Substitutions in a nanobody against Cys-tRNA(Pro)/Cys-tRNA(Cys) deacylase

Target, Cys-tRNA(Pro)/Cys-tRNA(Cys) deacylase: MAKKKKLKKTLVDQILDKAKIAHESLDFNGLDGELPAGIERSSIFKTLALIGDKTGPLIGIVPITEHLSEKKFAKVSANKKVSMIPQKDLEKTTGYIHGANNPVGIRQRHNFPIYIDQVALEMGQMIVSAGELKRSIRIDSQVLADFVSADFADIKE

Starting nanobody (numbered sequentially along the chain): QVQLVESGGGSAQPGGSLRLSCAVSGSISNIVLMGWFRQAPGKQRELVARILSRSGKTNYADSVKGRFTISRDNGWNTVYLQSNSLKPEDSAVYYCNVLVFYKPTLESDDYWGQGTQVTVSS

Modelled complex:
């Protein structure tokens, strides 16, 4: 019997492994859009890129089941107004296409302010993209925030 | 993809009512949220009301609680905002919004209508 094969590491997995940051590598390929047992949609977070009128680019991270509140985010980030970066401009701003945008890879390339919605602390763990479509990581929320120098705040509707 | 068309905007007197409607068409499976936002000139766009697809739970901005009611039809093809006891402060462009979950990529996106003007006389 052959040994069970390991998942191919994403660049995000490699960055975290090199930093000795505990995480779980997840592969959603071949699931036909169904989530594995033990994973709720609300534990999967989307990484959104915005432009603030005072700060320039900044990052908001909220559950995929929620709206980011532009009003709360503007206040938290000390901007008068924020707006979503159009999908067509995302890759040149963050280095990632829609669906692969993630805080680990963004921090490797940019010093943008990063905010994670405070619900992530209540959950204790969160799932974010690993920088490739259908590849994600599950990680302790505080550990992620520390690693990417993110602040927790109330930024969802 | 998904297209949203608002209707029902217009002028009202203080204390009056308007019923906003939003017709949703296109690829509408896996809608997570439906809602109404508004934007007055020079202001940040803000949530007015939203309804969660699975639970039917609603959320309202404090400024409209007790005056506005969000509702939907069974097919998620139309979402409504019953706007009662209107005030001049409610004057804005009102936008319908849906949040759609994309199973193949495990992500979500917002879709917005073109907006409908609500003007309440001072």
């Amino acid at each position: 019997m052959a040994k069970k094969k390991k998942l191919k590491k994403t660049l995000v997995d490699q960055i975290l492994d090199k930093a000795k940051i505990a995480h779980e590598s997840l592969d959603f390929n071949g699931l036909d859009g169904e989530l594995p047992a033990g994973i709720e949609r609300s534990s999967i977070f989307k990484t959104l890129a915005l432009i603030g009128d005072k700060t320039g680019p900044l990052i908001g991270i909220v559950p995929i089941t929620e709206h980011l509140s532009e009003k709360k985010f503007a206040k938290v980030s000390a901007n008068k107004k924020v707006s979503m970066i159009p999908q067509k401009d995302l890759e040149k701003t963050t280095g990632y296409i829609h669906g692969a945008n993630n805080p680990v890879g963004i921090r490797q390339r940019h010093n943008f302010p990063i905010y994670i919605d405070q619900v992530a602390l209540e959950m204790g763990q969160m799932i974010v993209s690993a920088g490739e479509l259908k590849r994600s990581i599950r990680i302790d929320s505080q550990v992620l925030a520390d690693f990417v120098s993110a602040d927790f705040a109330d930024i969802k509707e | 993809q998904v297209q949203l068309v608002e209707s029902g905007g217009g002028s009202a007197q203080p204390g009056g009512s308007l019923r906003l409607s939003c017709a949703v068409s296109g690829s509408i499976s896996n809608i997570v949220l439906m809602g109404w936002f508004r934007q007055a000139p020079g202001k940040q766009r803000e949530l007015v009301a939203r309804i969660l697809s699975r639970s039917g739970k609603t959320n309202y901005a404090d400024s409209v609680k007790g005056r506005f009611t969000i509702s939907r039809d069974n097919g998620w093809n139309t979402v409504y905002l019953q706007s009662n006891s209107l005030k001049p402060e409610d004057s804005a462009v009102y936008y319908c919004n849906v949040l759609v979950f994309y199973k193949p990529t495990l992500e979500s996106d917002d879709y917005w209508g073109q907006g409908t003007q609500v003007t309440v006389s001072s």

All structures and binding changes here were predicted by computer, and none was measured.

1. S108P replaced a CDR3 serine that hydrogen-bonded to target K46 and to the backbone of I64, while also resting against I64. Predicted binding was much weaker than for the starting reference, with no reliable pose. Proline lacks both a hydroxyl and a backbone NH, so it probably could not keep those bonds.

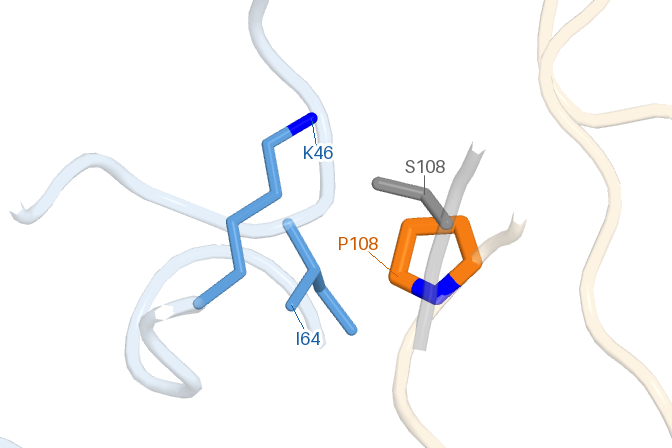
S108P beside target K46 and I64, with the old side chain gray, the new one orange and target residues blue. Only one of the repeated predictions is pictured each time, with dashes for its possible hydrogen bonds; the discussion ignores those that don't recur across predictions.

2. L33Y changed a CDR1 leucine lying against target H67. The modelled interface deteriorated sharply, and the binder could not be placed with confidence. The larger ring may not have fitted beside the histidine.

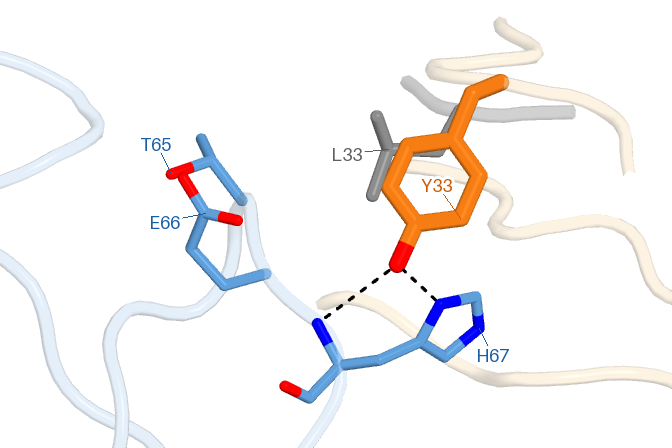
L33Y near target T65, E66 and H67.

3. L106R, S108L and D109A altered three CDR3 residues: L106 touched target F28 and L35, S108 bonded to K46 and I64, and D109 hydrogen-bonded to H98. The combination was computed to be highly unfavorable and gave no dependable pose. It removed two hydrogen-bonding side chains and put a charge by a hydrophobic patch, so no single cause could be assigned.

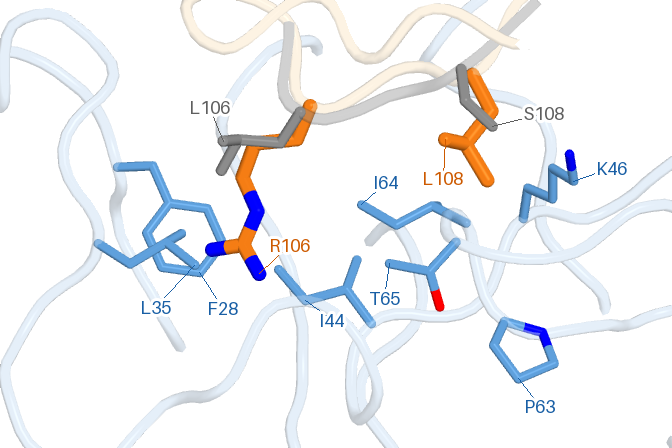
L106R and S108L overlaid on the earlier pose, near target F28, L35, K46 and I64.

4. K103N replaced a CDR3 lysine that touched target G33 and sat near the like-charged R41. It was predicted to be tolerated, without a gain, so the reference stayed. N103 kept the G33 contact, while binder E107 gained target K46 and binder L106 lost L35. Relieving the repulsion apparently counted for little.

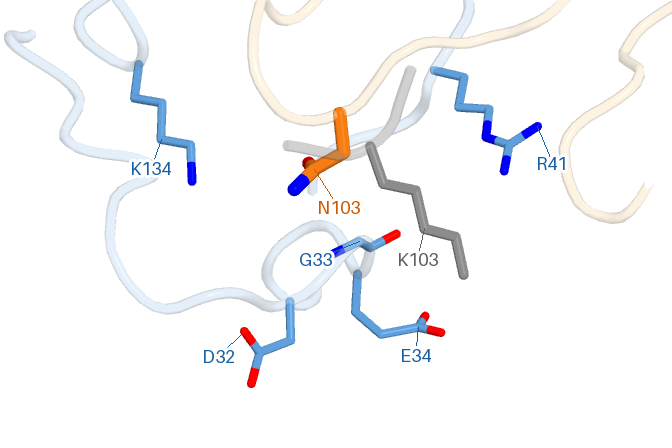
K103N among target D32, G33, E34, R41 and K134.

5. L106G removed the side chain resting on target F28 and L35. This was expected to reduce affinity greatly, and no trustworthy pose emerged. Losing hydrophobic contact and loosening the loop were both plausible causes.

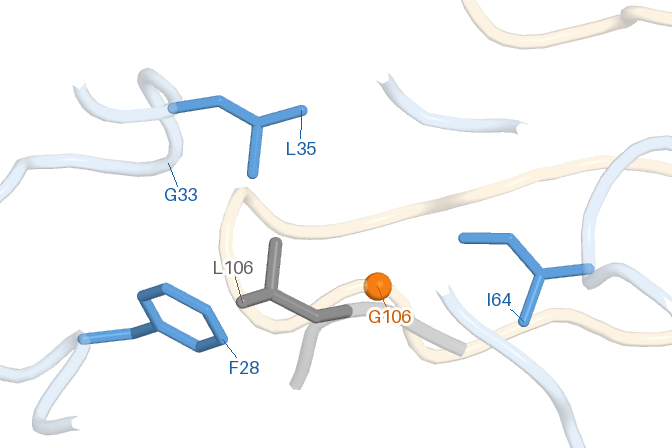
L106G overlaid on the earlier pose, with target F28, G33, L35 and I64.

6. P104S changed a CDR3 proline that only grazed target K134. Predicted binding was stronger, and this design became the reference. S104 hydrogen-bonded to K134 through its backbone, although binder L106 lost target L35. Removing the proline ring may have let the loop settle into a better shape.

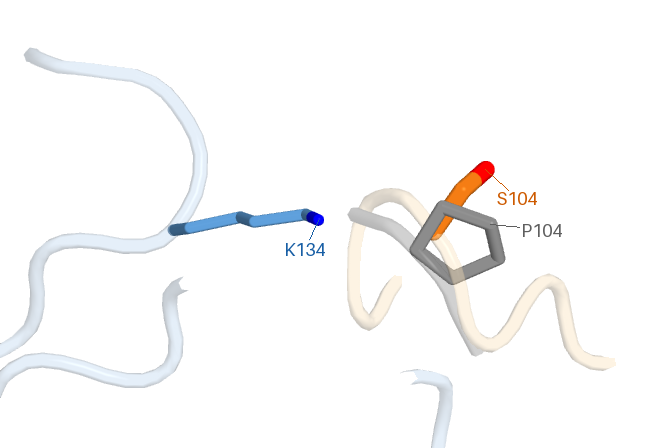
P104S next to target K134.

7. L106V shortened the leucine, which now touched only target F28. Predicted binding was essentially unchanged, and the reference was kept. V106 reached F28, L35 and I44, so a smaller hydrophobic residue seemed adequate, though touching more residues brought no benefit.

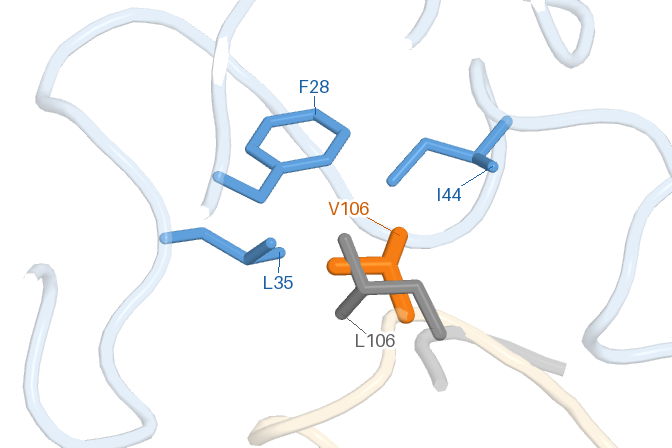
L106V with target F28, L35 and I44.

8. L33R, K103R and L106F replaced residues touching target H67, G33 and F28, respectively. Together they were predicted to be severely damaging, leaving the binding pose uncertain. L33R was a reasonable suspect, given the earlier result with a large residue there, but the arginine at 103 and phenylalanine at 106 were never tested separately.

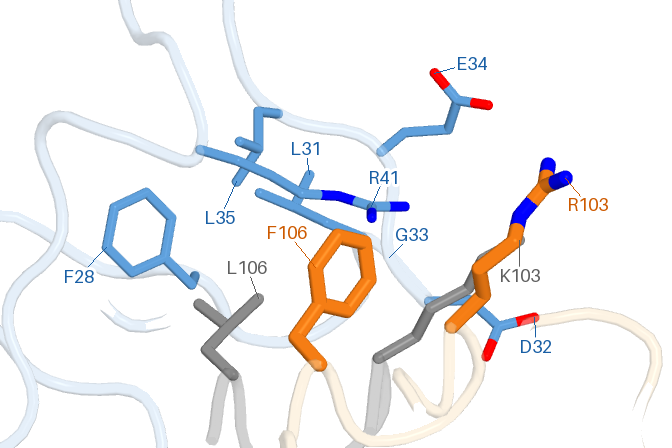
L106F and K103R overlaid on the earlier pose, near target F28, G33, L35 and R41.

9. E107Q neutralized a CDR3 glutamate lying against target H98 and G99. The modelled interface was about as good as before, and the substitution was not retained. Q107 kept both contacts and added a hydrogen bond to the G99 backbone, suggesting that the charge was dispensable.

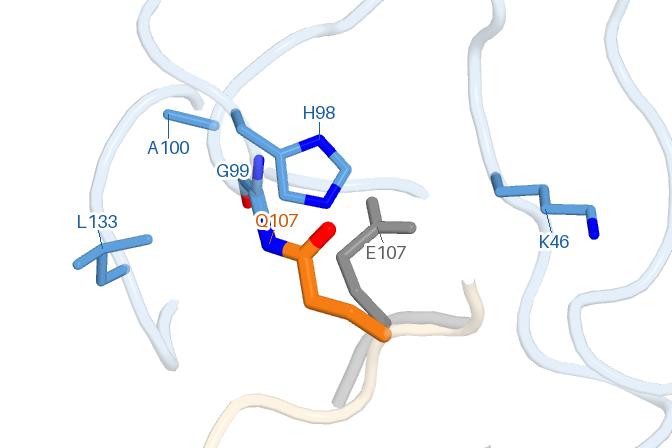
E107Q near target K46, H98 and G99.

10. L106Y put an aromatic residue in place of the leucine on target F28. The modelled interface improved, making this the new reference. Y106 contacted F28, G33, E34 and L35 and hydrogen-bonded to the backbone of G33 and E34, while binder L99 lost target H67. Tyrosine probably suited the site by pairing a broad ring for the hydrophobic residues with a hydroxyl for the exposed loop backbone.

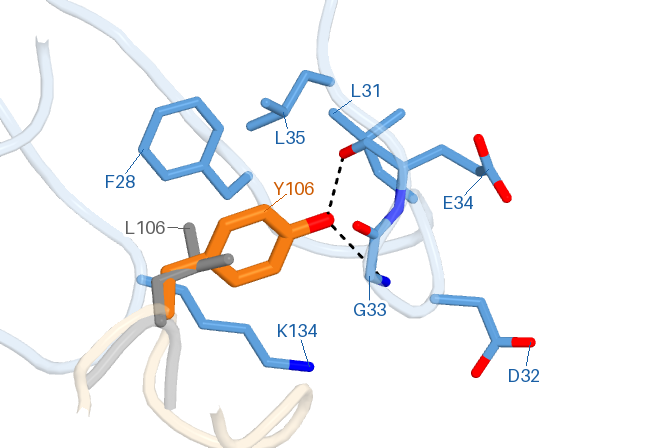
L106Y beside target F28, G33, E34 and L35.

11. F101W, K103D and Y106L came together in CDR3. F101 had touched target R41 and I64, K103 had touched D32, and Y106 had held F28 and the G33–L35 stretch. Predicted binding was far weaker. W101 kept the same partners and D103 formed a salt bridge with R41, but L106 retained only F28, and binder E107 lost target K46. Giving up the tyrosine likely contributed, although the other two substitutions could have added to the loss.

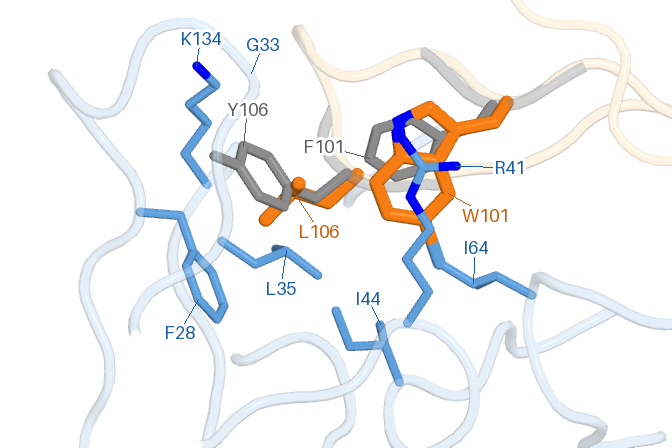
Y106L and F101W with target F28, G33, L35, R41 and I64.

12. N30D added a negative charge at a CDR1 position with no consistent target contact. It was computed to be strongly unfavorable. D30 formed a salt bridge with target R41, but binder D109 lost its hydrogen bond and packing with H98. The new ion pair may have come at the expense of the fit of CDR3.

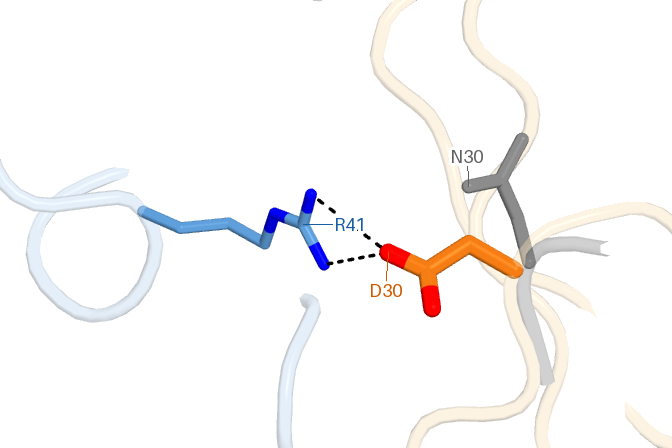
N30D and target R41.

13. T105V replaced a CDR3 threonine that lightly brushed target G99, L133 and K134. The modelled interface deteriorated markedly. The binder adopted a different pose, with V105 against target F28 and I44. The added hydrophobic surface may have favored a competing, poorer arrangement.

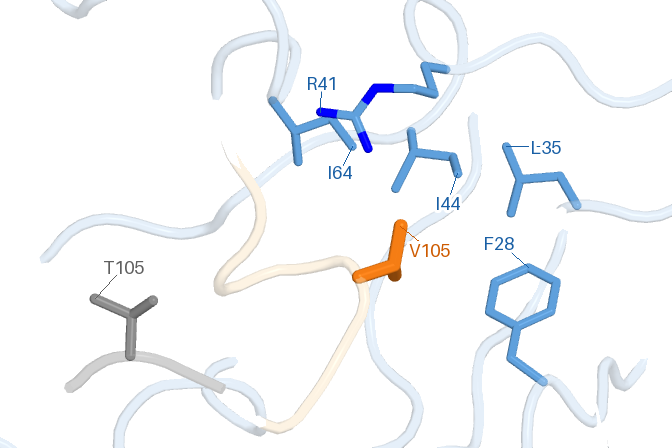
T105V near target F28 and I44, with the old binder overlaid on the new pose.

14. N30D and T105V were combined with Y102D in CDR3. Neither N30 nor Y102 had a stable target contact, and T105 only skimmed G99, L133 and K134. The set was predicted to be advantageous and became the reference. D30 paired with target R41, V105 now sat against G99 and L133, and D102 had no lasting partner. Binder Q44, L99 and F101 gained contacts with target K81, H67 and G33, respectively. Since two of these substitutions had fared badly alone, the gain apparently depended on context. D102 may have influenced the loop's shape, but the contacts did not explain the reversal.

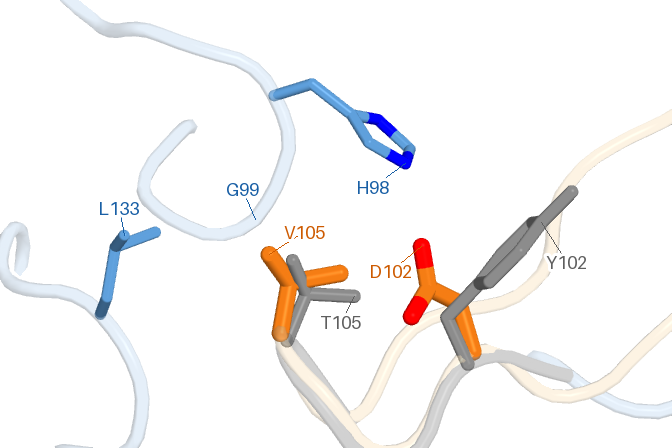
T105V and Y102D near target H98, G99 and L133.

15. Y106N replaced the tyrosine, which by now touched target F28, G33, E34, L35 and K134 and bonded to the G33 and E34 backbone. The change was expected to reduce affinity substantially. N106 touched only F28. The salt bridge from binder D30 to target R41 also disappeared, as did the contacts of binder F101 with G33 and K103 with D32. A short polar side chain presumably lacked the reach and nonpolar surface to hold this region together.

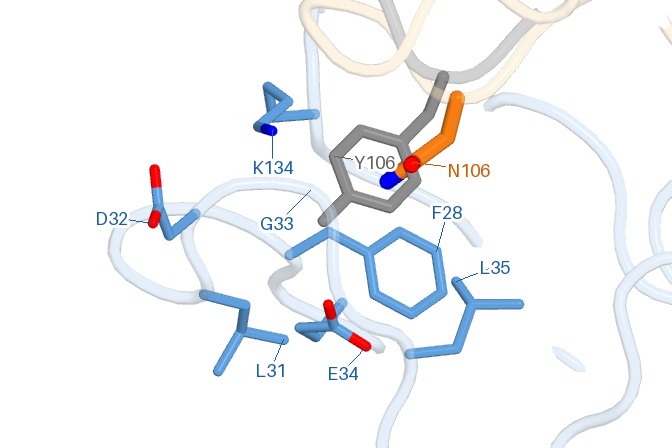
Y106N with target F28, G33, E34, L35 and K134.

16. F101L, D109N and D110E were conservative CDR3 substitutions. F101 had touched target G33, R41 and I64, D109 had hydrogen-bonded to Q87 and H98, and D110 to H67. The trio was predicted to be tolerated but no better, so the reference stood. L101 kept R41 and I64, N109 kept both hydrogen bonds, and E110 merely rested against H67. Binder R50 gained bonds to target H67 and the E157 backbone, and binder D102 gained one to H98. These may have offset the lost salt bridges from binder D30 and K103 to target R41 and D32.

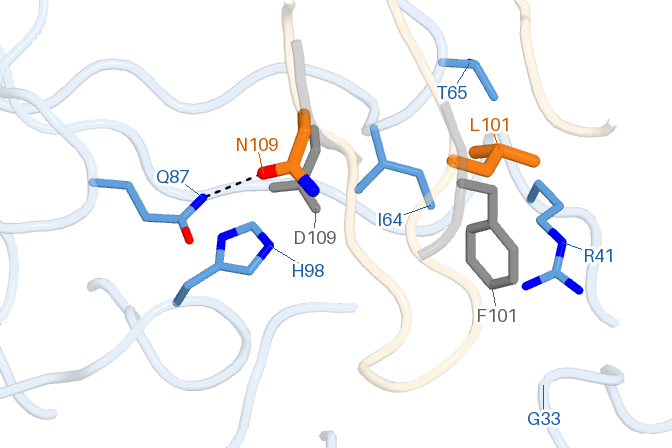
F101L and D109N near target R41, I64, Q87 and H98.

17. D30N, Y106P and S108L replaced the aspartate paired with target R41, the tyrosine spanning F28 and the G33–L35 loop, and the serine bonded to K46 and I64. Predicted binding was far weaker, with no credible pose. Losing several anchors at once was the likely cause, though their shares could not be separated.

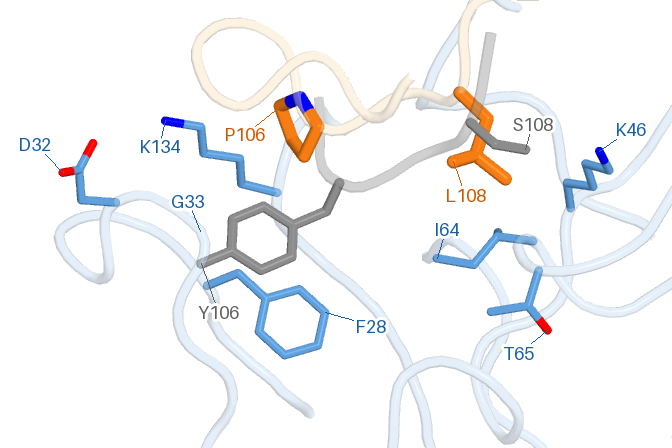
Y106P and S108L overlaid on the earlier pose, near target F28, G33, K46 and I64.

The best was design 14, which carried N30D, Y102D, P104S, T105V and L106Y and had much stronger predicted binding than the start, with a confidently modelled interface.

Final nanobody: QVQLVESGGGSAQPGGSLRLSCAVSGSISDIVLMGWFRQAPGKQRELVARILSRSGKTNYADSVKGRFTISRDNGWNTVYLQSNSLKPEDSAVYYCNVLVFDKSVYESDDYWGQGTQVTVSS

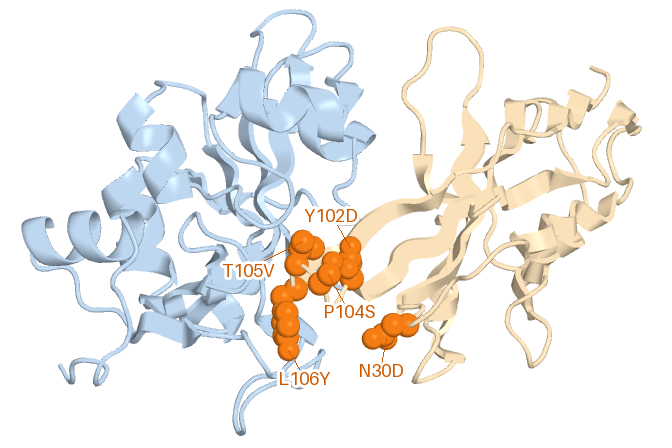
The final complex, with the target pale blue, the binder pale orange and the side chains that differ from the start as orange spheres.

Against this target, the predictions favored a CDR3 with tyrosine at 106, covering target F28 and L35 and bonding to the G33 and E34 backbone. They also favored serine over proline at 104, and keeping S108 to bond with target K46 and I64. Binder L33, N97, L99 and D110 surrounded target H67, while D109 bonded to Q87 and H98. Framework residues Q44, R45 and E46 made polar contacts with target E70 and K71, and CDR2 R50 paired with E66, though none of these four was varied.

Binder positions 103 and 107 accepted neutral amides, whereas D30 and V105 were favored only when introduced together with D102. The predictions argued against glycine or asparagine at 106, proline at 108 and tyrosine at 33. They also cautioned against choosing a substitution for a single new salt bridge or hydrogen bond without checking what the rest of the interface lost.